Student: What is the target?

Tutor: A 4Fe-4S ferredoxin-type domain-containing protein from the Terrabacteria group, possibly just one domain of it.

Student: The target sequence is: MAEPENNAKYDIEVNRKFCKNCRICIQFCPTGVYTEDDLGGPIIKFPEKCNNCRLCVIRCPEFAIKVEPKK

The starting antibody Fv is: VH: EVQLVESGGGLVQPGGSLRLSCAASGFISDEDLMHWVRQAPGKGLEWVGLILLLTGVTIYDPKFQDRATISADNSKNTAYLQMNSLRAEDTAVYYCAREGLDRQFYWGQGTLVTVSS VL: DIQMTQSPSSLSASVGDRVTITCRASRDIFEFLNWYQQKPGKAPKVLIYYADRLQEGVPSRFSGSGSGTDYTLTISSLQPEDFATYYCLQDYSTHFTFGQGTKVEIK

Folding the sequences together gives this model.
Amino acid sequence: MAEPENNAKYDIEVNRKFCKNCRICIQFCPTGVYTEDDLGGPIIKFPEKCNNCRLCVIRCPEFAIKVEPKK
Amino acid sequence: EVQLVESGGGLVQPGGSLRLSCAASGFISDEDLMHWVRQAPGKGLEWVGLILLLTGVTIYDPKFQDRATISADNSKNTAYLQMNSLRAEDTAVYYCAREGLDRQFYWGQGTLVTVSS
Amino acid sequence: DIQMTQSPSSLSASVGDRVTITCRASRDIFEFLNWYQQKPGKAPKVLIYYADRLQEGVPSRFSGSGSGTDYTLTISSLQPEDFATYYCLQDYSTHFTFGQGTKVEIK
């Protein structure tokens, strides 16, 4: 069901097996890429807003998030 | 081993500004977060804000956001804190601290700012 | 804003005693809790990060535990060099907050 992200510059992956639903990535994203699901986990709702600032990658205690240039 | 040295403290008049430097020696990853924390005499620690060296993104405690600016010059391995509109309650030792990917904090020794007529 | 309530505010203990210091957060902080030691006139030093992970070079008599809103720093056998003030810090929210400190005095 994911919509195409044609104007996104970055691919964002969340490893749901590692994610502990702590909300840190949602709180620390300065451009508002994520919204919160019912369990406190991230929904990648606005991937076009990602500027690869690295805060979510660095702050995630489980290292569950990868952000790489789109190709 | 990384060492952090704060400078730029001293006596400032009310309404004035401070500009502090935090110079890092040794290896520093651009994925490190640099924090500013202050401690008023006889009081506890108070977080001011951070900068991610890699991207320059900053986050501030809301009470400082309208008068504090954190910046960095990666070519000099130096982070900066500027605060305007100083008041007596801004008198404190100001520390910088480095947070690596292991999320461990390493602190400088601090620089004292005194706001007094 | 997440408030951190640290207790006790001070304590006295003898060398060899087991010492326990607690922090309570005003809401769940998901183990984003650090412990620092600060001696008079010195910068703080990290002891414990992410609630229970011991910083490299810190003696194993220090340990951290807790989850949710309640966190504990334990010193299993107090040594003379452990005379200091101890602070917890939550680094979960975007405005980090410290506990008010616990001063440990050796009898």
């Amino acid at each position: 069901m994911a919509e195409p992200e044609n104007n996104a510059k970055y691919d964002i992956e969340v490893n749901r097996k590692f994610c502990k639903n702590c909300r840190i990535c949602i709180q620390f994203c300065p451009t508002g890429v994520y919204t919160e699901d019912d369990l406190g986990g991230p929904i990648i709702k606005f991937p076009e807003k990602c500027n690869n600032c690295r805060l979510c990658v660095i702050r995630c205690p489980e290292f569950a998030i990868k952000v790489e240039p789109k190709k | 081993e990384v060492q952090l040295v704060e400078s730029g403290g001293g006596l400032v008049q009310p309404g004035g500004s401070l500009r502090l430097s935090c110079a890092a020696s040794g290896f520093i990853s651009d994925e490190d977060l640099m924090h500013w924390v202050r401690q008023a005499p006889g009081k506890g620690l108070e977080w001011v804000g951070l900068i991610l060296l890699l991207t320059g993104v900053t986050i501030y405690d809301p009470k400082f956001q309208d008068r504090a600016t954190i910046s960095a010059d990666n070519s000099k391995n130096t982070a900066y804190l500027q605060m305007n509109s100083l008041r007596a309650e801004d008198t404190a030792v100001y520390y910088c601290a480095r947070e690596g990917l292991d999320r461990q904090f390493y602190w400088g020794q601090g620089t004292l700012v005194t706001v007094s007529s | 804003d997440i408030q951190m309530t640290q207790s006790p505010s001070s304590l006295s203990a003898s060398v060899g005693d087991r010492v326990t210091i607690t922090c309570r957060a005003s809401r769940d902080i998901f183990e984003f809790l650090n412990w620092y030691q600060q001696k008079p006139g010195k910068a703080p030093k990290v002891l414990i990060y992410y609630a229970d992970r011991l910083q490299e070079g810190v003696p194993s008599r220090f340990s951290g535990s807790g989850s949710g809103t309640d966190y504990t720093l334990t010193i299993s056998s107090l040594q003379p060099e452990d005379f200091a003030t101890y602070y917890c810090l939550q680094d979960y929210s975007t405005h980090f907050t410290f506990g008010q400190g616990t001063k440990v005095e050796i009898k």

Where is the site?

Tutor: It spans target helix residues I24, Q27, F28, L55, I58 and R59, and loop residues C22, R23, C29, P30, N52, C53, R54 and P61. Numbering is sequential along each chain, and binder residues are marked VH or VL. All structures and binding outcomes here are computed, not measured.

Student: Does VL D91E/F96V make the binder stick better?

Tutor: No, predicted binding is worse. VL D91 formed a salt bridge with target R59, and VL F96 lay against F28. The variant cannot be placed reliably, so the cause is unclear. The starting design remains the template, our best so far.

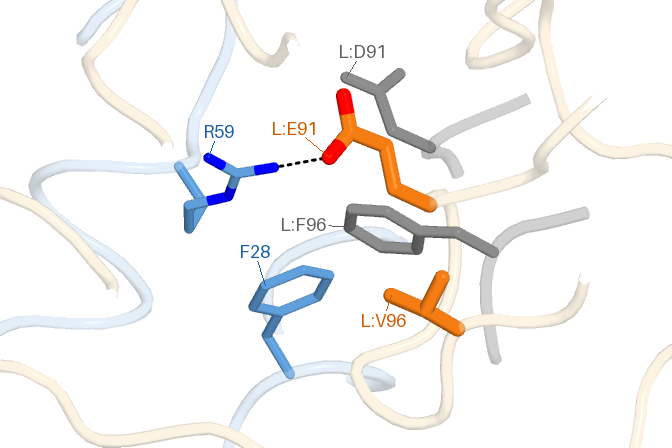
VL D91E/F96V near target F28 and R59, with old side chains gray, new ones orange and target residues blue. Throughout, dashed lines are the polar contacts of just the one model drawn; the description keeps to bonds found in a majority of the models.

Student: Does VH L52F/VL F30T impair binding?

Tutor: Yes, it is predicted to. VH L52 touched target R54, L55 and I58, while VL F30 covered C22 and R23. Their replacements have no dependable modelled position, so neither can be singled out.

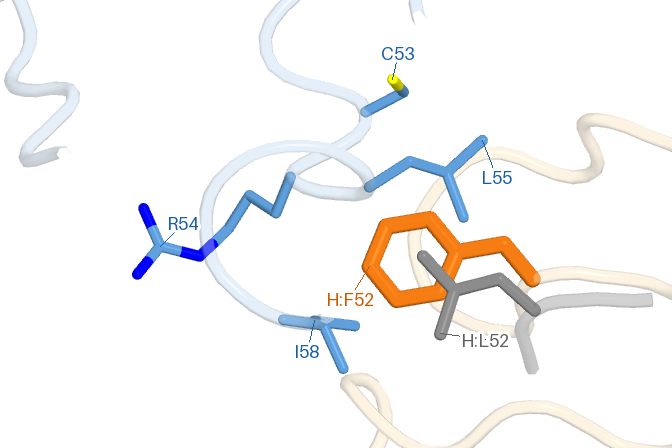
VH L52F beside target C53, R54, L55 and I58.

Student: If I order VH V57P with VL Y50E/Y92W, should I expect better or worse?

Tutor: Far worse, by prediction. VH V57 met target C53 and L55, VL Y50 met P61, and VL Y92 hydrogen-bonded to C22 and Q27. The new arrangement is uncertain, though proline could distort CDR-H2 and glutamate may suit nonpolar P61 poorly.

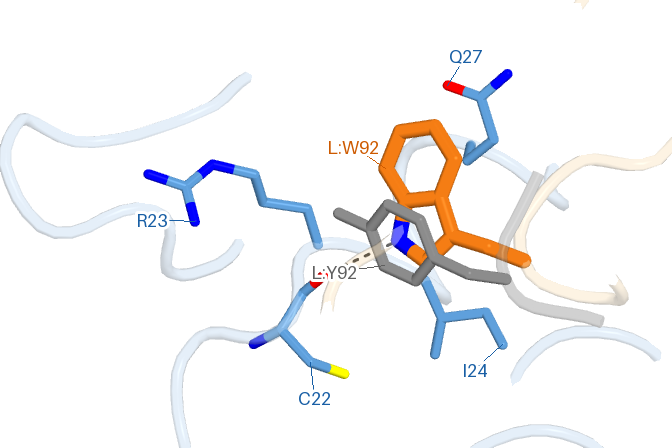
VL Y92W with target C22, R23, I24 and Q27.

Student: Would VH L52Y with VL Y92W/T94S hurt?

Tutor: No, it should help, and this becomes the template. VH Y52 keeps leucine's three partners. VL W92 retains the hydrogen bond to the C22 backbone and adds contact with R23, losing its bond to Q27, while VL S94 gains one to the Q27 backbone. Larger rings may cover the surface better, but the credit is shared. Tryptophan alone evidently does not explain the previous loss.

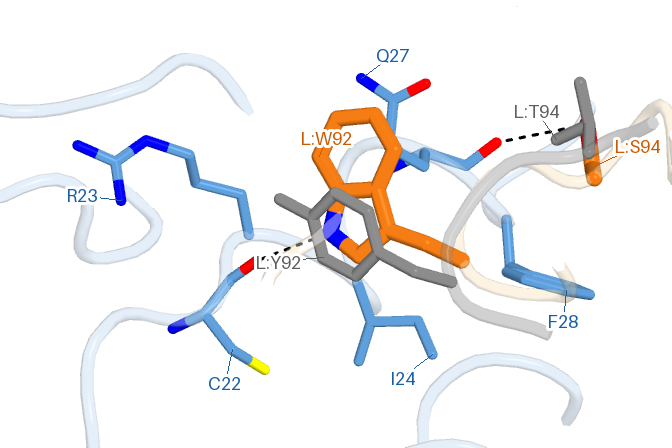
VL Y92W/T94S against target C22, R23, I24, Q27 and F28.

Student: Does it bind better with VL D91I/S94M?

Tutor: Yes, the prediction improves, and both substitutions carry forward. VL I91 trades the R59 salt bridge for a hydrogen bond through its backbone. VL M94 gives up serine's bond to Q27 but reaches P30 as well as F28. Added nonpolar contact may outweigh the polar losses.

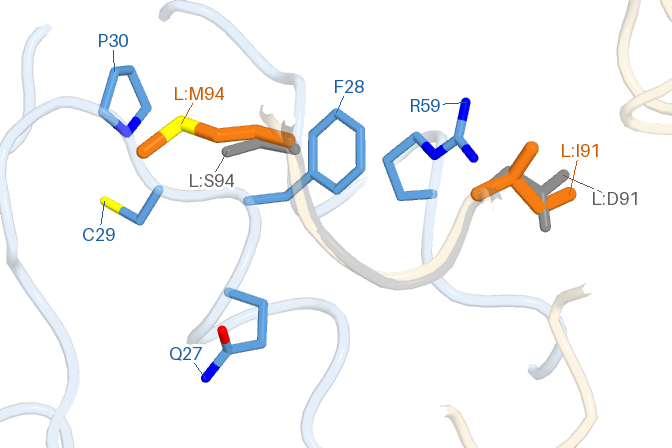
VL D91I/S94M among target Q27, F28, C29, P30 and R59.

Student: Does VL I91K/W92D/M94Y strengthen binding?

Tutor: No, computed binding falls sharply, with no trustworthy placement. Lysine would put a positive charge near target R59, and aspartate removes the ring covering R23, I24 and Q27. Either might matter, as might tyrosine's fit beside F28.

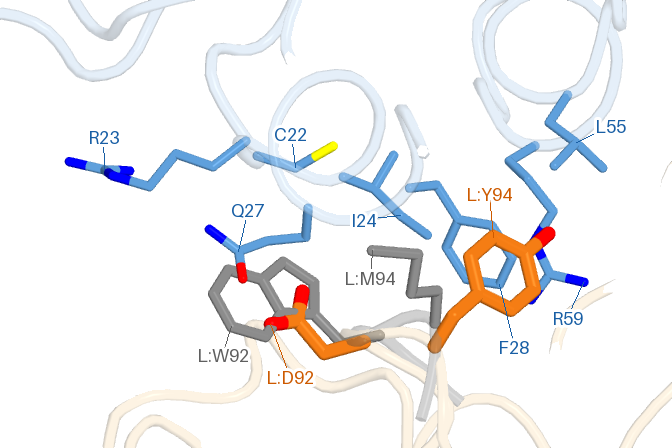
VL W92D/M94Y laid onto the earlier design's pose, near target C22, I24, Q27 and F28.

Student: Is VL S93I/F96L damaging?

Tutor: Yes, severely so in the model. VL I93 touches Q27 more than serine did, and VL L96 still meets F28, but VH R103 loses its hydrogen bond to the I58 backbone. Perhaps F28 prefers an aromatic partner, though these modest shifts hardly explain so large a drop.

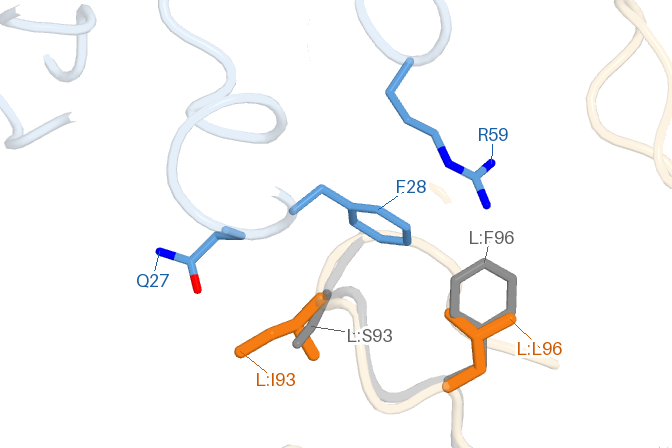
VL S93I/F96L near target Q27, F28 and R59.

Student: Would an order for VH Y52I/V57M with VL F96I get me a better or worse binder?

Tutor: A much worse one, the prediction says. It removes rings from both the R54, L55 and I58 patch and F28, and lengthens the residue beside C53. Lost aromatic contact is plausible, but the new contacts are unresolved.

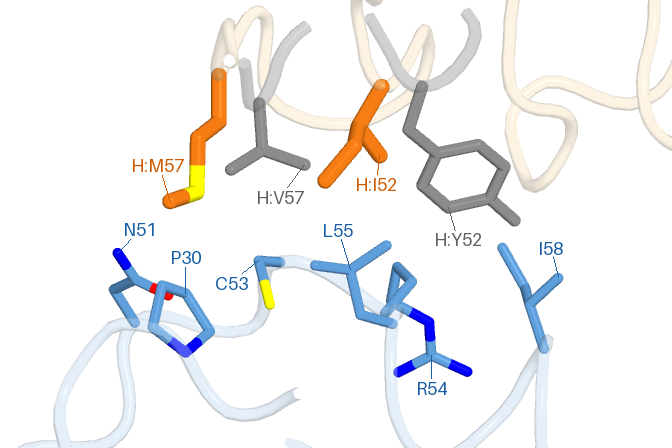
VH Y52I/V57M around target C53, R54, L55 and I58.

Student: Would VH Y52M/VL S93L hurt?

Tutor: Yes, it is predicted to hurt badly, and the geometry is uncertain. Flexible methionine may replace tyrosine poorly against R54, L55 and I58. Alternatively, leucine may crowd Q27 and F28, which VL S93 only grazed.

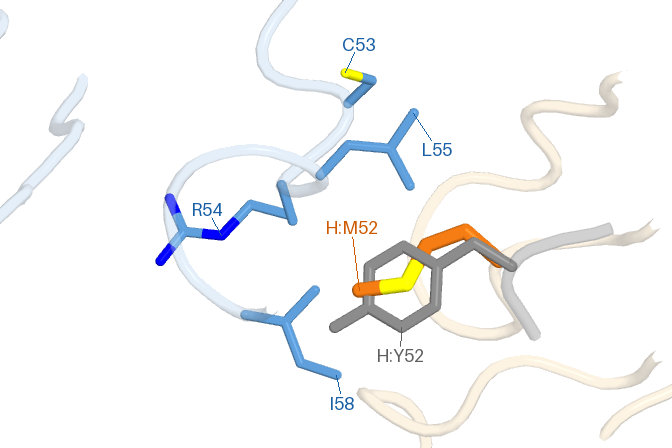
VH Y52M by target C53, R54, L55 and I58.

Student: Is binding better with VH R103Y/VL F96G?

Tutor: No, it is modelled as worse. VH Y103 removes a positive charge near R59 and hydrogen-bonds to the backbone of R59 instead of I58. However, VL G96 leaves F28 and VL M94 loses P30, which may outweigh any electrostatic relief.

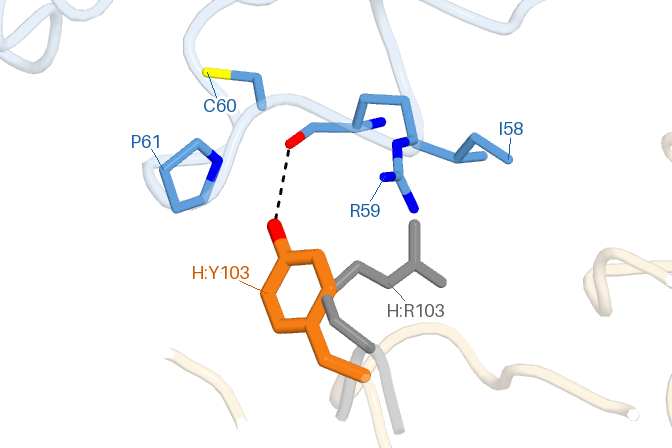
VH R103Y with target I58, R59, C60 and P61.

Student: Does VH E31N/VL F32Y tighten the grip?

Tutor: No, it is expected to weaken greatly. VH position 31 only brushes I58 either way. VL Y32 keeps C22 and I24 but loses P61, so its hydroxyl may fit this nonpolar spot poorly. Losing glutamate's charge near an arginine-rich site could also contribute.

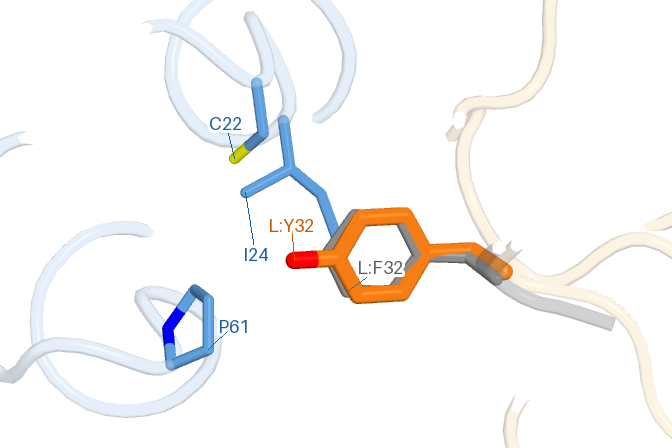
VL F32Y against target C22, I24 and P61.

Student: Does VH I59D with VL R27Y/F30Y impair binding?

Tutor: Yes, the computed loss is large. VL Y30 adds a hydrogen bond to R23, and VL Y27 loses only arginine's faint touch on target Q27. VH D59 drops isoleucine's contact with L55, so putting charge by that hydrophobic residue is my main suspect.

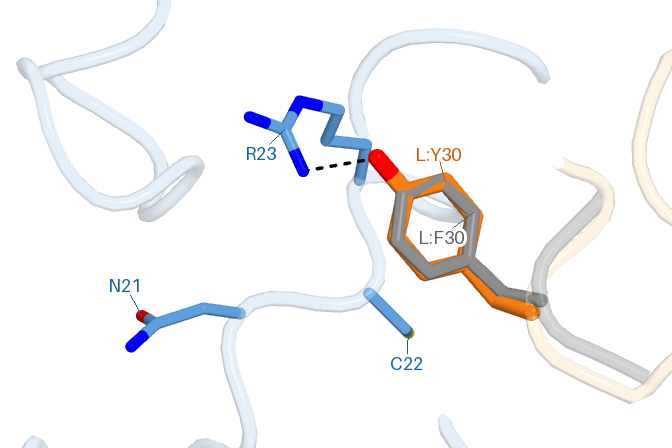
VL F30Y beside target N21, C22 and R23.

Student: Suppose I order VH I59Y/E99W. Better or worse?

Tutor: Predicted binding drops steeply, and the binder sits differently. VH Y59 leaves L55 for I58 and a hydrogen bond to the C53 backbone. VH W99 loses glutamate's salt bridge with R59 and finds no lasting partner. That bridge may help anchor the pose.

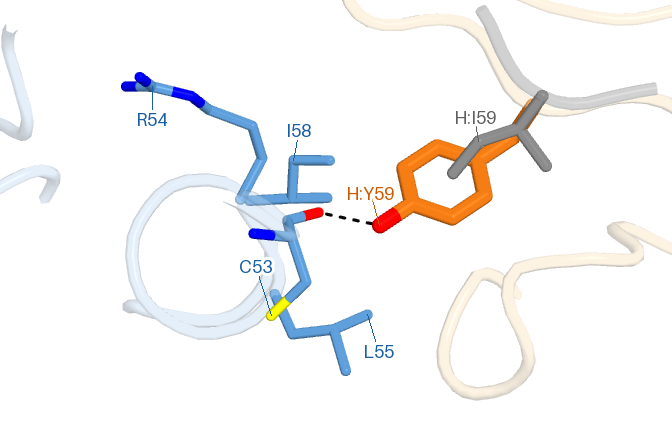
VH I59Y near target C53, R54, L55 and I58, with the old binder laid onto the new pose.

Student: Would VL I91E/W92Y/M94L do harm?

Tutor: Yes, considerable harm is predicted. VL E91 restores a salt bridge with R59, but VL Y92 loses C22 and I24, and VL L94 keeps F28 without reaching P30. The charge pair apparently cannot make up for the reduced coverage.

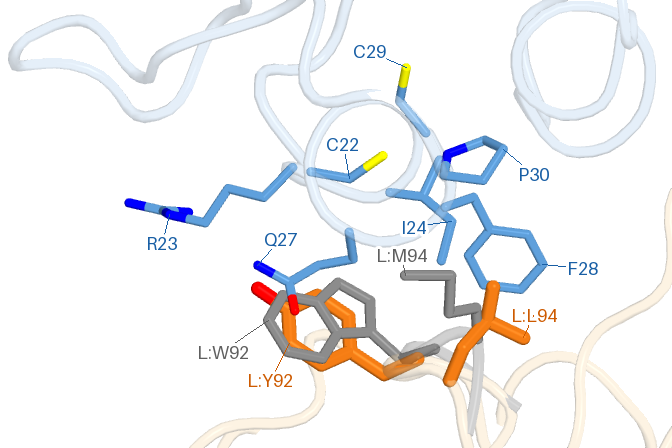
VL W92Y/M94L along target C22, I24, F28 and P30.

Student: Does it bind better with VH Y52H/VL F96D?

Tutor: No, far worse in the prediction, with no clear docking position. Histidine offers R54, L55 and I58 a smaller, more polar ring, and aspartate brings charge to F28. Both could weaken hydrophobic contact.

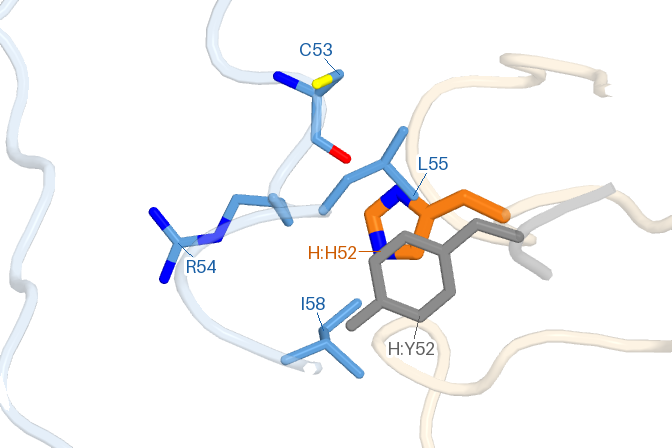
VH Y52H near target C53, R54, L55 and I58.

Student: Does VL I91E/W92Y/M94D improve sticking?

Tutor: No, modelled binding is much weaker. This time VL Y92 keeps all of tryptophan's partners, and VL E91 makes both a salt bridge and a backbone hydrogen bond with R59. Yet VL D94 scarcely reaches F28 and loses P30, again suggesting that methionine's reach matters.

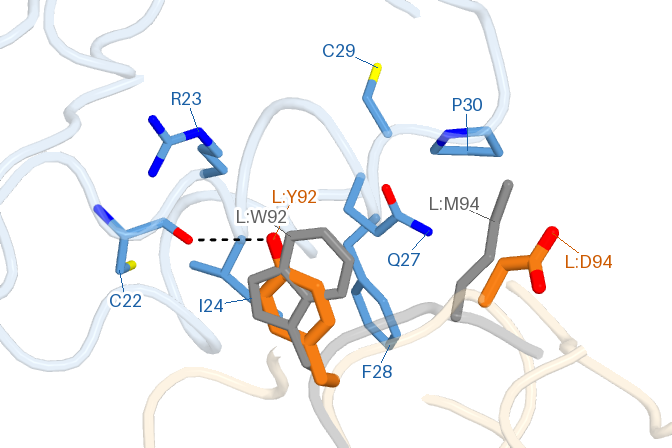
VL W92Y/M94D by target C22, Q27, F28 and P30.

Student: Does VH L54S/VL F30V impair binding?

Tutor: No, predicted binding improves, making this the template. VH S54 gives up a marginal contact with R54, and VL V30 keeps C22 but releases R23. Meanwhile VL M94 gains C29 and a backbone hydrogen bond with Q27. Smaller edge residues may let the binder settle, but that bond also appears with VH E31N/VL F32Y, so it cannot be the whole explanation.

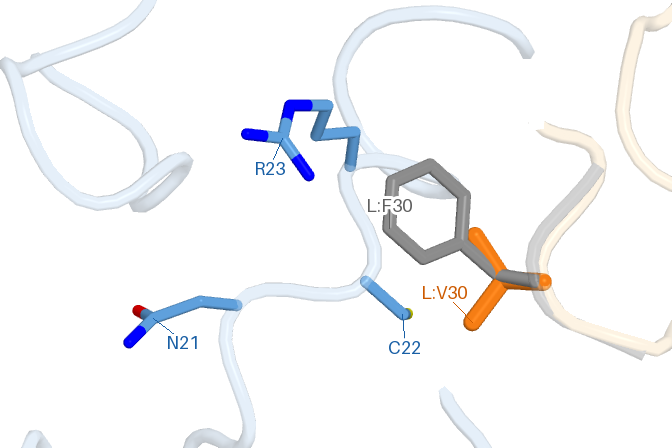
VL F30V beside target N21, C22 and R23.

Student: Would ordering VH Y52W/VL R27Q leave me better or worse off?

Tutor: Far worse, as computed. VL Q27 loses only a glancing contact. VH W52 shifts from I58 toward C53, while VH T55 loses its hydrogen bond to C53 and VH V57 loses L55. Tryptophan may be too bulky here, despite a new salt bridge between VL R53 and target E62.

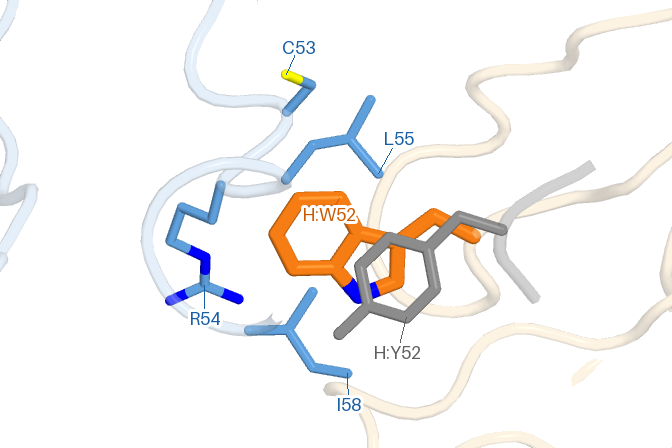
VH Y52W against target C53, R54, L55 and I58.

Student: Which design is best overall?

Tutor: The one carrying VH L52Y/L54S and VL F30V/D91I/Y92W/T94M. It is predicted to bind far better than the start, with a confidently modelled interface.

Its sequence is: VH: EVQLVESGGGLVQPGGSLRLSCAASGFISDEDLMHWVRQAPGKGLEWVGLIYLSTGVTIYDPKFQDRATISADNSKNTAYLQMNSLRAEDTAVYYCAREGLDRQFYWGQGTLVTVSS VL: DIQMTQSPSSLSASVGDRVTITCRASRDIVEFLNWYQQKPGKAPKVLIYYADRLQEGVPSRFSGSGSGTDYTLTISSLQPEDFATYYCLQIWSMHFTFGQGTKVEIK

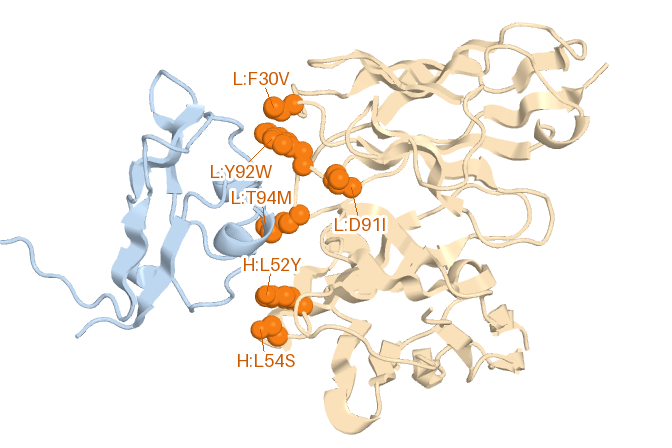
The whole final complex, with the target pale blue, the binder pale orange and side chains that differ from the start as orange spheres.

Student: What does this target want from a binder?

Tutor: The predictions favor broad hydrophobic coverage with a few polar anchors, though no trial isolates one substitution. Around target C53, R54, L55 and I58, that means tyrosine at VH 52, aliphatic VH V57 and I59, and VH T55 hydrogen-bonding to the C53 backbone. Target R59 pairs with acidic VH E99, while VL 91 can be nonpolar and use its backbone.

From C22 to Q27, they favor the large ring of VL W92, with VL F32 bridging I24 and P61 and a compact VL V30 beside C22. Target F28 is best served by aromatic VL F96 and the long, nonpolar VL M94, which extends to P30.

They disfavor replacing VL F96, enlarging VL S93, exchanging VH Y52 for smaller or bulkier residues, placing charge against F28 or L55, and trading hydrophobic contact for an extra salt bridge.